Designing a minibinder for citrate lyase subunit gamma

The target is citrate lyase subunit gamma (acyl carrier protein) from Phytoplasma.

Target sequence: MSNNYENIDSNKIVFCGSLESSDCLVTIEPNNDNKVNISIESPFIRQFGKRIKKLCLDILQERNITTCNLVIQDQGAIDEVIKSRIVTALDRLTKNIEILNSENK

Starting binder: NLSDDEIYYLMRVIFAIGYQGVKRFEKELKENGKLSKEKEEFVKNFQADTDYYTNAFDSGVLDQKKFKDYIKKVLEVV

Predicted starting complex, target first:
């Protein structure tokens, strides 16, 4: 419970993906708002924006993430690509927390 | 008939292909000052067409034959 990012350095930003065609760039950072903020930029925002947002929220809920800023810059990625980028970015965030904790004595 | 999941994945793939085509045609127009009529109409209609098929799908009234014809059109033009 307490390791669900309550002790995260608020300046640690993680990424996964790219701005190439059929990809997306996912950026996740801690925030001071104690809530989840999702920002989506996509050429298909009207067509798929609600579905992309739900995908983000479902993954964050599965991971018990209750506070972060998540930005997706989409260039036409399918859902499997978007999910992969989010999961990888979250894994990078978790690993950074584990490294920081092991370095503190 | 295709399942809803199959239609959704086709929509995602075909819309992405179409968007890449729109970007390429817009660059061609900028560099050459003109496009063929077919390419020009595709670019002009792309957002409205993708909105139409998405709304029909979300409302449960998508005509699959019409959507498959749209897929063929995208693959022929792009």
């Amino acid at each position: 419970m307490s390791n669900n990012y309550e002790n995260i350095d608020s300046n640690k930003i993680v990424f996964c993906g790219s701005l190439e065609s059929s990809d997306c760039l996912v950026t996740i950072e801690p925030n001071n708002d104690n809530k989840v903020n999702i920002s989506i930029e996509s050429p298909f925002i009207r067509q798929f924006g609600k579905r992309i947002k739900k995908l983000c929220l479902d993954i964050l809920q599965e991971r018990n993430i209750t506070t972060c800023n998540l930005v997706i810059q989409d260039q036409g990625a399918i859902d499997e690509v978007i999910k992969s980028r989010i999961v990888t970015a979250l894994d990078r965030l978790t690993k950074n927390i584990e490294i920081l904790n092991s370095e503190n004595k | 008939n295709l399942s809803d999941d199959e239609i959704y994945y086709l929509m995602r793939v075909i819309f992405a292909i179409g968007y890449q085509g729109v970007k390429r045609f817009e660059k061609e127009l900028k560099e050459n000052g003109k496009l063929s009529k077919e390419k020009e109409e595709f670019v002009k209609n792309f957002q409205a067409d993708t909105d139409y098929y998405t709304n029909a799908f979300d409302s449960g009234v998508l005509d699959q034959k019409k959507f498959k014809d749209y897929i063929k059109k995208v693959l022929e033009v792009v």

All structures and changes in binding here are predicted by computer rather than measured.

Trial 1. What happens if the starting binder, our first parent, changes tyrosine 19 to valine and threonine 54 to leucine? Prediction: it binds far more weakly, with no reliable bound structure. In the parent, Tyr19 on helix 1 rests against target Pro43 and Phe44, while Thr54 on helix 2 meets target Gln47. Valine may be too short to replace the ring, though either edit could be responsible.

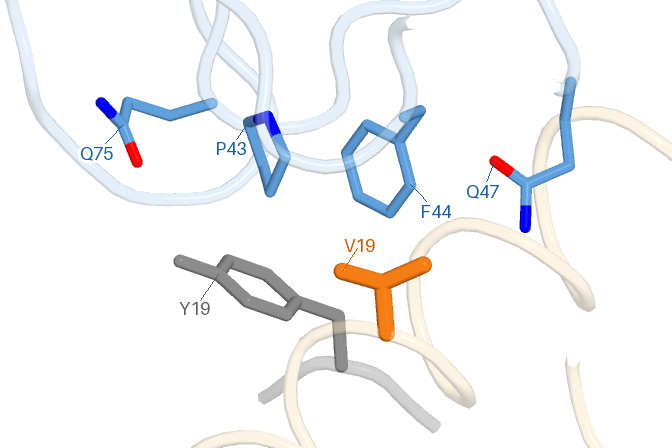
Tyrosine 19 to valine near target Pro43 and Phe44, with the old side chain gray, the new one orange and target residues blue. Throughout, dashed lines are the polar contacts of just the one model drawn; the text follows the consensus of the predictions, so the two can differ.

Trial 2. How about valine 13 to leucine with aspartate 58 to glutamate? Prediction: the variant binds more weakly, so the parent stays. Leu13 lies against target Ile78, which valine only grazes, and Glu58 keeps the salt bridge to target Arg51. These contacts do not explain the decline.

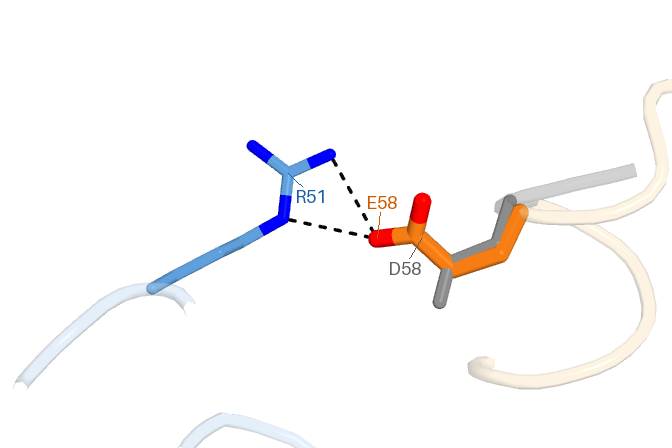
Aspartate 58 to glutamate beside target Arg51.

Trial 3. What follows from changing tyrosine 9 to valine and methionine 11 to lysine, both on helix 1? Prediction: the design binds much more weakly, and its placement is uncertain. The parent's Tyr9 has no lasting target contact, but its Met11 lies against target Phe48. Putting a charge beside that hydrophobic ring is a plausible cost.

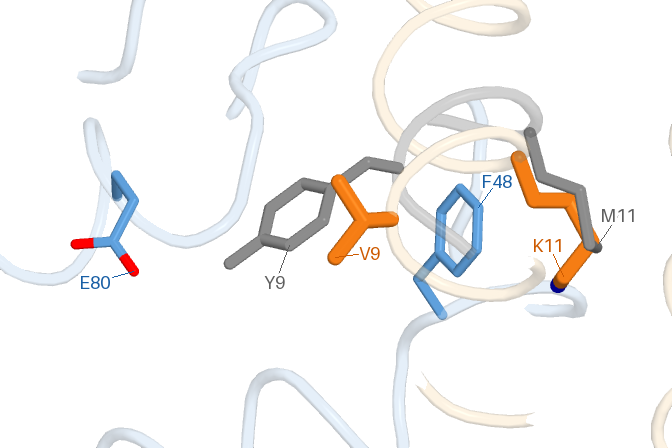
Methionine 11 to lysine and tyrosine 9 to valine, with target Phe48 and Glu80.

Trial 4. And arginine 12 to proline with phenylalanine 15 to leucine? Prediction: this pair binds far more weakly, leaving no dependable complex. The parent's Arg12 touches target Phe48 and Ile78, hydrogen-bonds to the backbone of Ala77 and forms a salt bridge with Asp79. Its Phe15 meets target Phe44 and Phe48. Proline cannot supply arginine's polar bonds and may also distort helix 1.

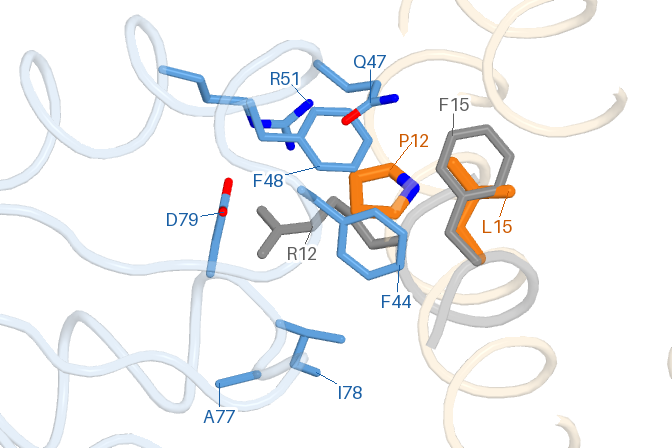
Arginine 12 to proline and phenylalanine 15 to leucine, with target Phe44, Phe48 and Asp79.

Trial 5. What if we combine alanine 16 to arginine, glutamine 20 to arginine, glutamate 38 to lysine and threonine 50 to leucine? Prediction: the variant binds much more weakly and cannot be placed with confidence. In the parent, Ala16 sits against target Gly76, Gln20 meets target Ser21 and Ser22, and Thr50 hydrogen-bonds to target Gln47. The long arginines may crowd the target's loops, but no edit is tested alone.

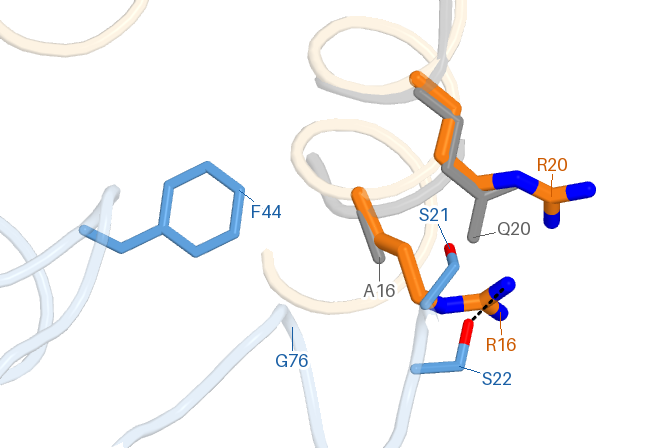
Alanine 16 and glutamine 20 to arginine, near target Ser21, Ser22 and Gly76.

Trial 6. How does the binder fare with arginine 12 to glutamate, tyrosine 19 to glutamine, threonine 54 to serine and phenylalanine 57 to valine? Prediction: it binds far more weakly, without a trustworthy bound arrangement. Glu12 would bring a negative charge toward target Asp79, perhaps turning attraction into repulsion. The binder also gives up the ring that covers target Pro43 and Phe44.

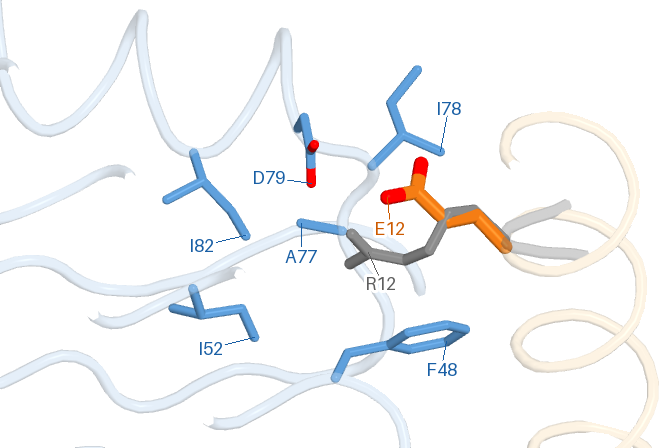
Arginine 12 to glutamate, overlaid on the parent's pose, near target Phe48, Ile78 and Asp79.

Trial 7. What do glutamine 20 to glutamate and glutamate 28 to glutamine do? Prediction: the design binds more tightly and becomes the parent. Binder residue 20 still rests on target Ser21, but its hydrogen bond moves from target Ser22 to Ser21. A carboxylate is a good acceptor for a serine, which may help. Binder residue 28 has no steady contact either way, though it could contribute indirectly.

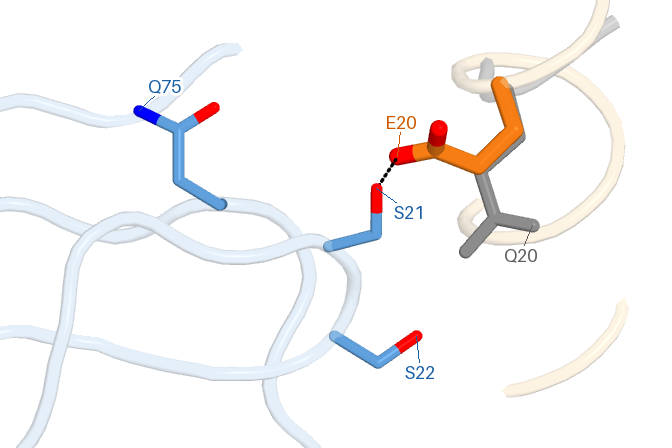
Glutamine 20 to glutamate beside target Ser21 and Ser22.

Trial 8. Where do alanine 16 to histidine and phenylalanine 57 to serine lead? Prediction: the variant binds much more weakly. His16 still touches target Gly76 and adds hydrogen bonds to Ser21 and Ser22, yet binder Glu20 loses its packing on target Ser21. Ser57 gives up a glancing contact with target Arg51. The new bonds may not repay the disturbance of a larger side chain.

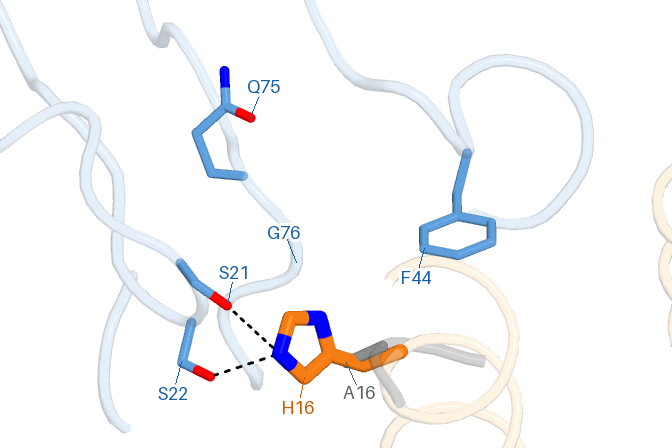
Alanine 16 to histidine, with target Ser21, Ser22 and Gly76.

Trial 9. What about glutamate 38 to lysine with threonine 50 to isoleucine? Prediction: this design binds more tightly, and both edits carry forward. Ile50 gives up threonine's hydrogen bond to target Gln47 but nestles against both that residue and target Phe44. The binder's own Gln47 also loses its bond to target Gln47, while binder Tyr9 gains contact with target Ile78. Since binder residue 38 stays out of contact, hydrophobic packing by Ile50 is the likelier explanation, though unproven.

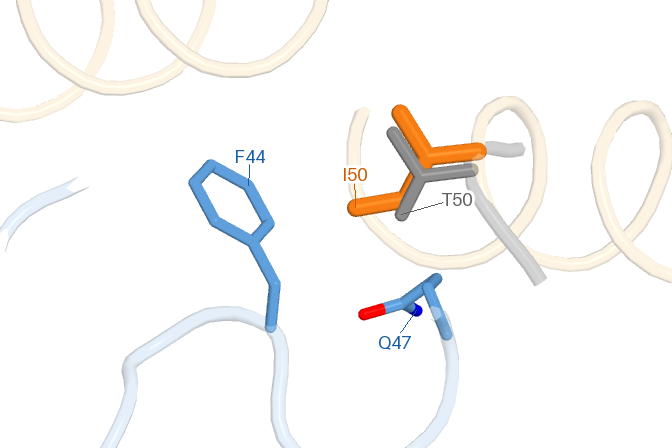
Threonine 50 to isoleucine beside target Phe44 and Gln47.

Trial 10. What comes of arginine 12 to tyrosine, alanine 16 to arginine, glutamate 20 to methionine and isoleucine 50 to arginine? Prediction: the variant binds far more weakly, and no convincing complex emerges. Tyrosine cannot form the salt bridge to target Asp79, methionine is a poor partner for target Ser21, and the arginines would bring bulk and charge toward target Gly76 and Phe44. Any of these could matter.

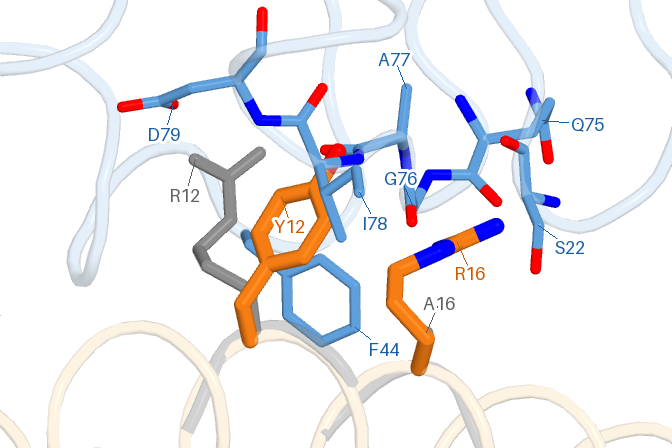
Arginine 12 to tyrosine and alanine 16 to arginine, overlaid on the parent's pose, near target Gly76 and Asp79.

Trial 11. How do arginine 12 to serine and phenylalanine 57 to leucine compare with the parent? Prediction: the design binds much more weakly. Ser12 retains only the contact with target Ile78, and Leu57 no longer rests on target Arg51. Binder Tyr8 loses a hydrogen bond to target Asp79, and binder Asp5 replaces Asp58 as the salt-bridge partner of target Arg51. The losses appear to spread beyond the edited sites.

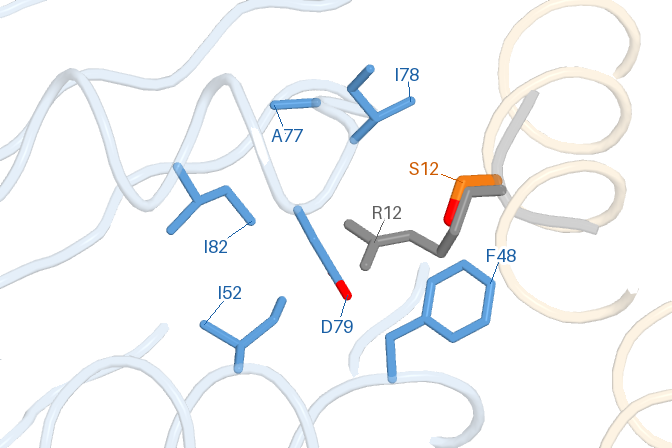
Arginine 12 to serine, with target Phe48, Ala77, Ile78 and Asp79.

Trial 12. What should we expect from leucine 29 to lysine, lysine 39 to glutamine, tyrosine 53 to phenylalanine and lysine 72 to asparagine? Prediction: the variant binds more tightly and takes over as parent. These positions span all three helices, and none holds a steady target contact before or after. An effect on the binder's fold is possible, but the contacts offer no explanation.

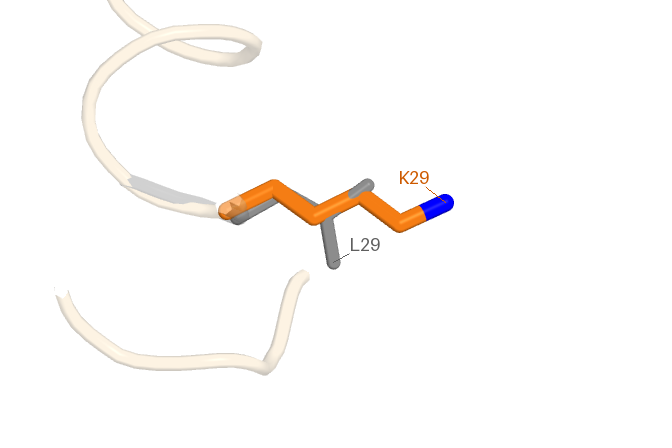
Leucine 29 to lysine, with no target residue close enough to draw.

Trial 13. What if the edits are valine 13 to methionine, glutamate 20 to proline, phenylalanine 46 to isoleucine and isoleucine 50 to glutamate? Prediction: the design binds far more weakly, with its position unresolved. The parent's Phe46 and Ile50 both lean on target Phe44, so losing a ring and adding a charge may spoil that patch. Proline could also bend helix 1, and it removes the side chain bonded to target Ser21.

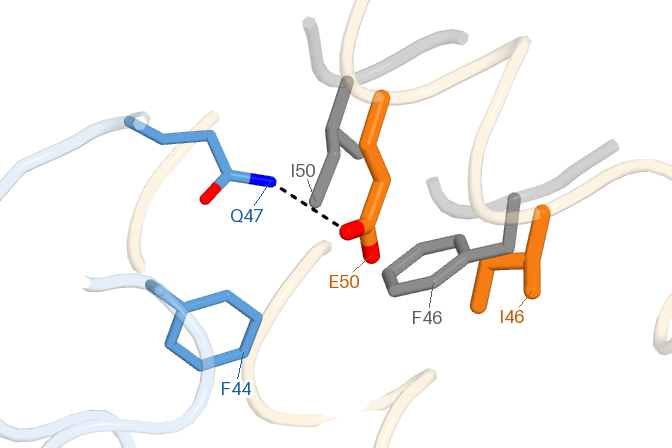
Isoleucine 50 to glutamate and phenylalanine 46 to isoleucine, near target Phe44 and Gln47.

Trial 14. How does aspartate 5 to glutamate with lysine 73 to tyrosine turn out? Prediction: binding is about the same, and the parent is kept. Neither binder position, on helices 1 and 3 respectively, engages the target consistently before or after.

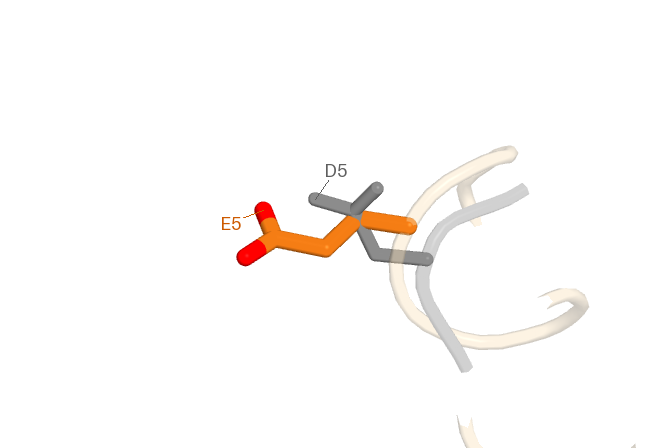
Aspartate 5 to glutamate, with no target residue in drawing range.

Trial 15. What happens with tyrosine 8 to serine and aspartate 51 to asparagine? Prediction: the variant binds much more weakly. Ser8 hydrogen-bonds to target Arg51 but lacks tyrosine's packing across target Phe48, Arg51 and Asp79. Neutral Asn51 keeps the bond to target Gln47 and loses the salt bridge to target Arg46. Binder Met11 also leaves target Phe48. New contacts from binder Phe15 to target Gln47 and binder Lys23 to target Ser21 apparently cannot compensate.

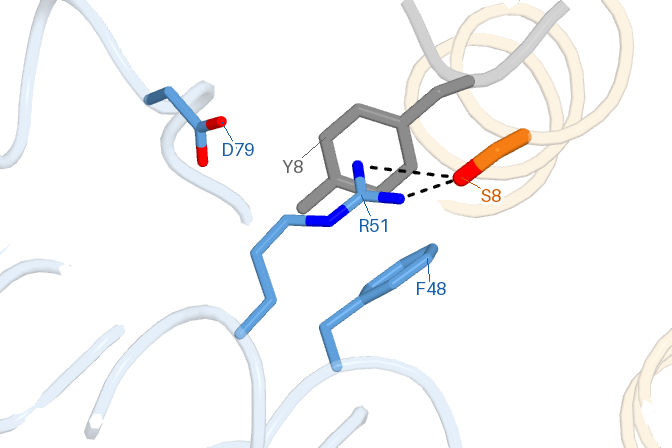
Tyrosine 8 to serine, with target Phe48, Arg51 and Asp79.

Trial 16. And if aspartate 5 to glutamate is paired with serine 59 to alanine? Prediction: binding is essentially unchanged, so neither edit is adopted. Old and new side chains alike lack stable target contacts, which fits the result.

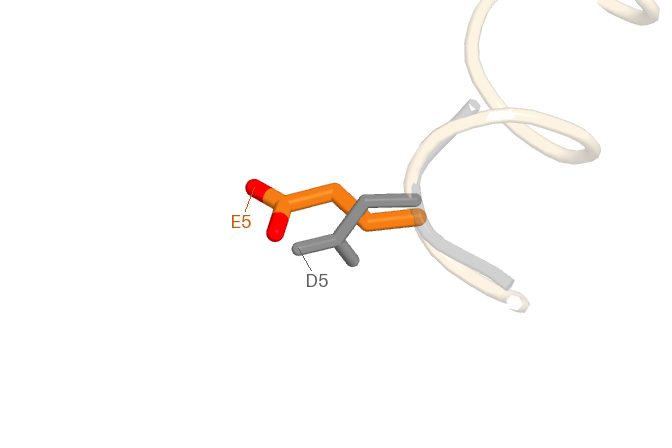
Aspartate 5 to glutamate, with no target residue near enough to appear.

Trial 17. What results from isoleucine 50 to asparagine and aspartate 51 to asparagine? Prediction: the design binds far more weakly. Both asparagines still meet target Gln47, and the binder's Gln47 regains its hydrogen bond there. However, Asn50 loses contact with target Phe44, and Asn51 lacks the salt bridge to target Arg46. That bridge also disappears in trial 15, suggesting that it matters, though neither trial isolates it.

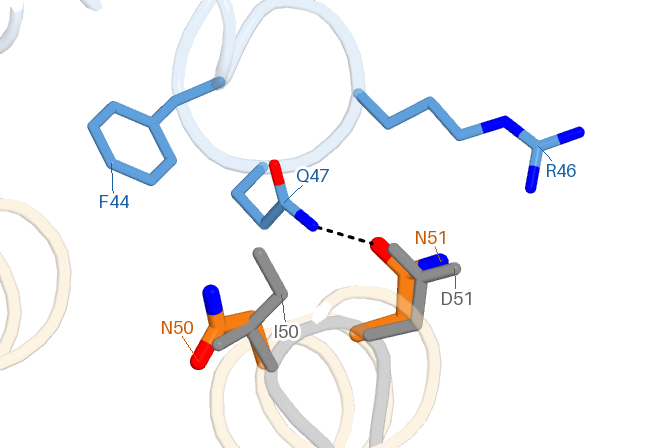
Aspartate 51 and isoleucine 50 to asparagine, with target Phe44, Arg46 and Gln47.

Trial 18. How about phenylalanine 15 to leucine, glutamate 20 to arginine, the binder's glutamine 47 to phenylalanine and isoleucine 50 to valine? Prediction: this variant binds much more weakly. Leu15 and Val50 keep the same partners, and Phe47 reaches target Phe44. Binder Tyr19 and Thr54 gain contacts with target Gln75 and Phe48 respectively. Yet Arg20 lacks the hydrogen bond to target Ser21, and binder Met11 leaves target Phe48. The smaller side chains may touch the same residues while fitting less snugly.

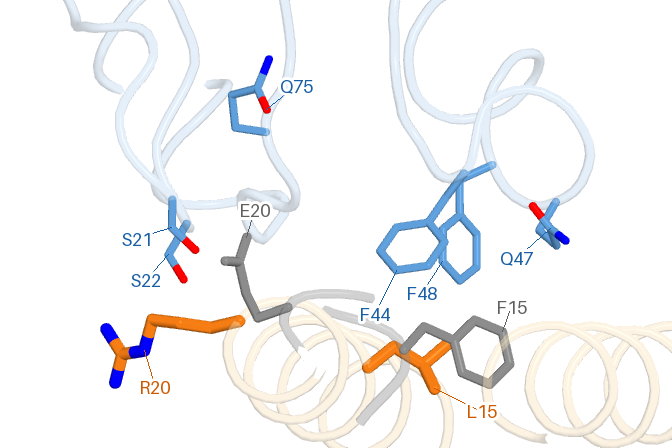
Phenylalanine 15 to leucine and glutamate 20 to arginine, near target Ser21, Phe44 and Phe48.

The best design is that of trial 12, which also carries the edits of trials 7 and 9. It is predicted to bind far more tightly than the start, with a confidently modelled interface.

Final binder: NLSDDEIYYLMRVIFAIGYEGVKRFEKQKKENGKLSKKQEEFVKNFQADIDYFTNAFDSGVLDQKKFKDYINKVLEVV

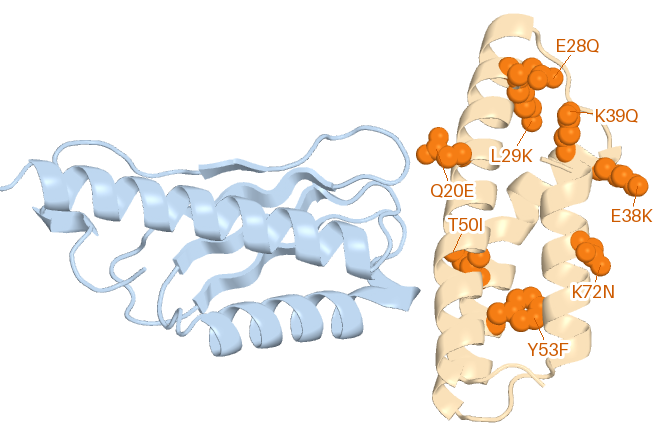
The final complex, with the target pale blue, the binder pale orange and side chains that differ from the start as orange spheres.

So what does this target want? The predictions favor aromatic and hydrophobic cover for target Phe44 and Phe48, supplied by binder Tyr8, Met11, Phe15, Tyr19, Phe46 and Ile50. Around that core they favor complementary charges: binder Arg12 for target Asp79, and binder Asp51 and Asp58 for target Arg46 and Arg51, with binder Phe57 also resting on the latter. A small alanine at binder position 16 seems to suit target Gly76, and glutamate at 20 to suit target Ser21.

Because the edits come in groups, these preferences remain inferences. The predictions argue against prolines in helix 1, charges at binder positions 11 and 50, bulk at 16, smaller replacements for the interface rings, and giving up the salt bridges.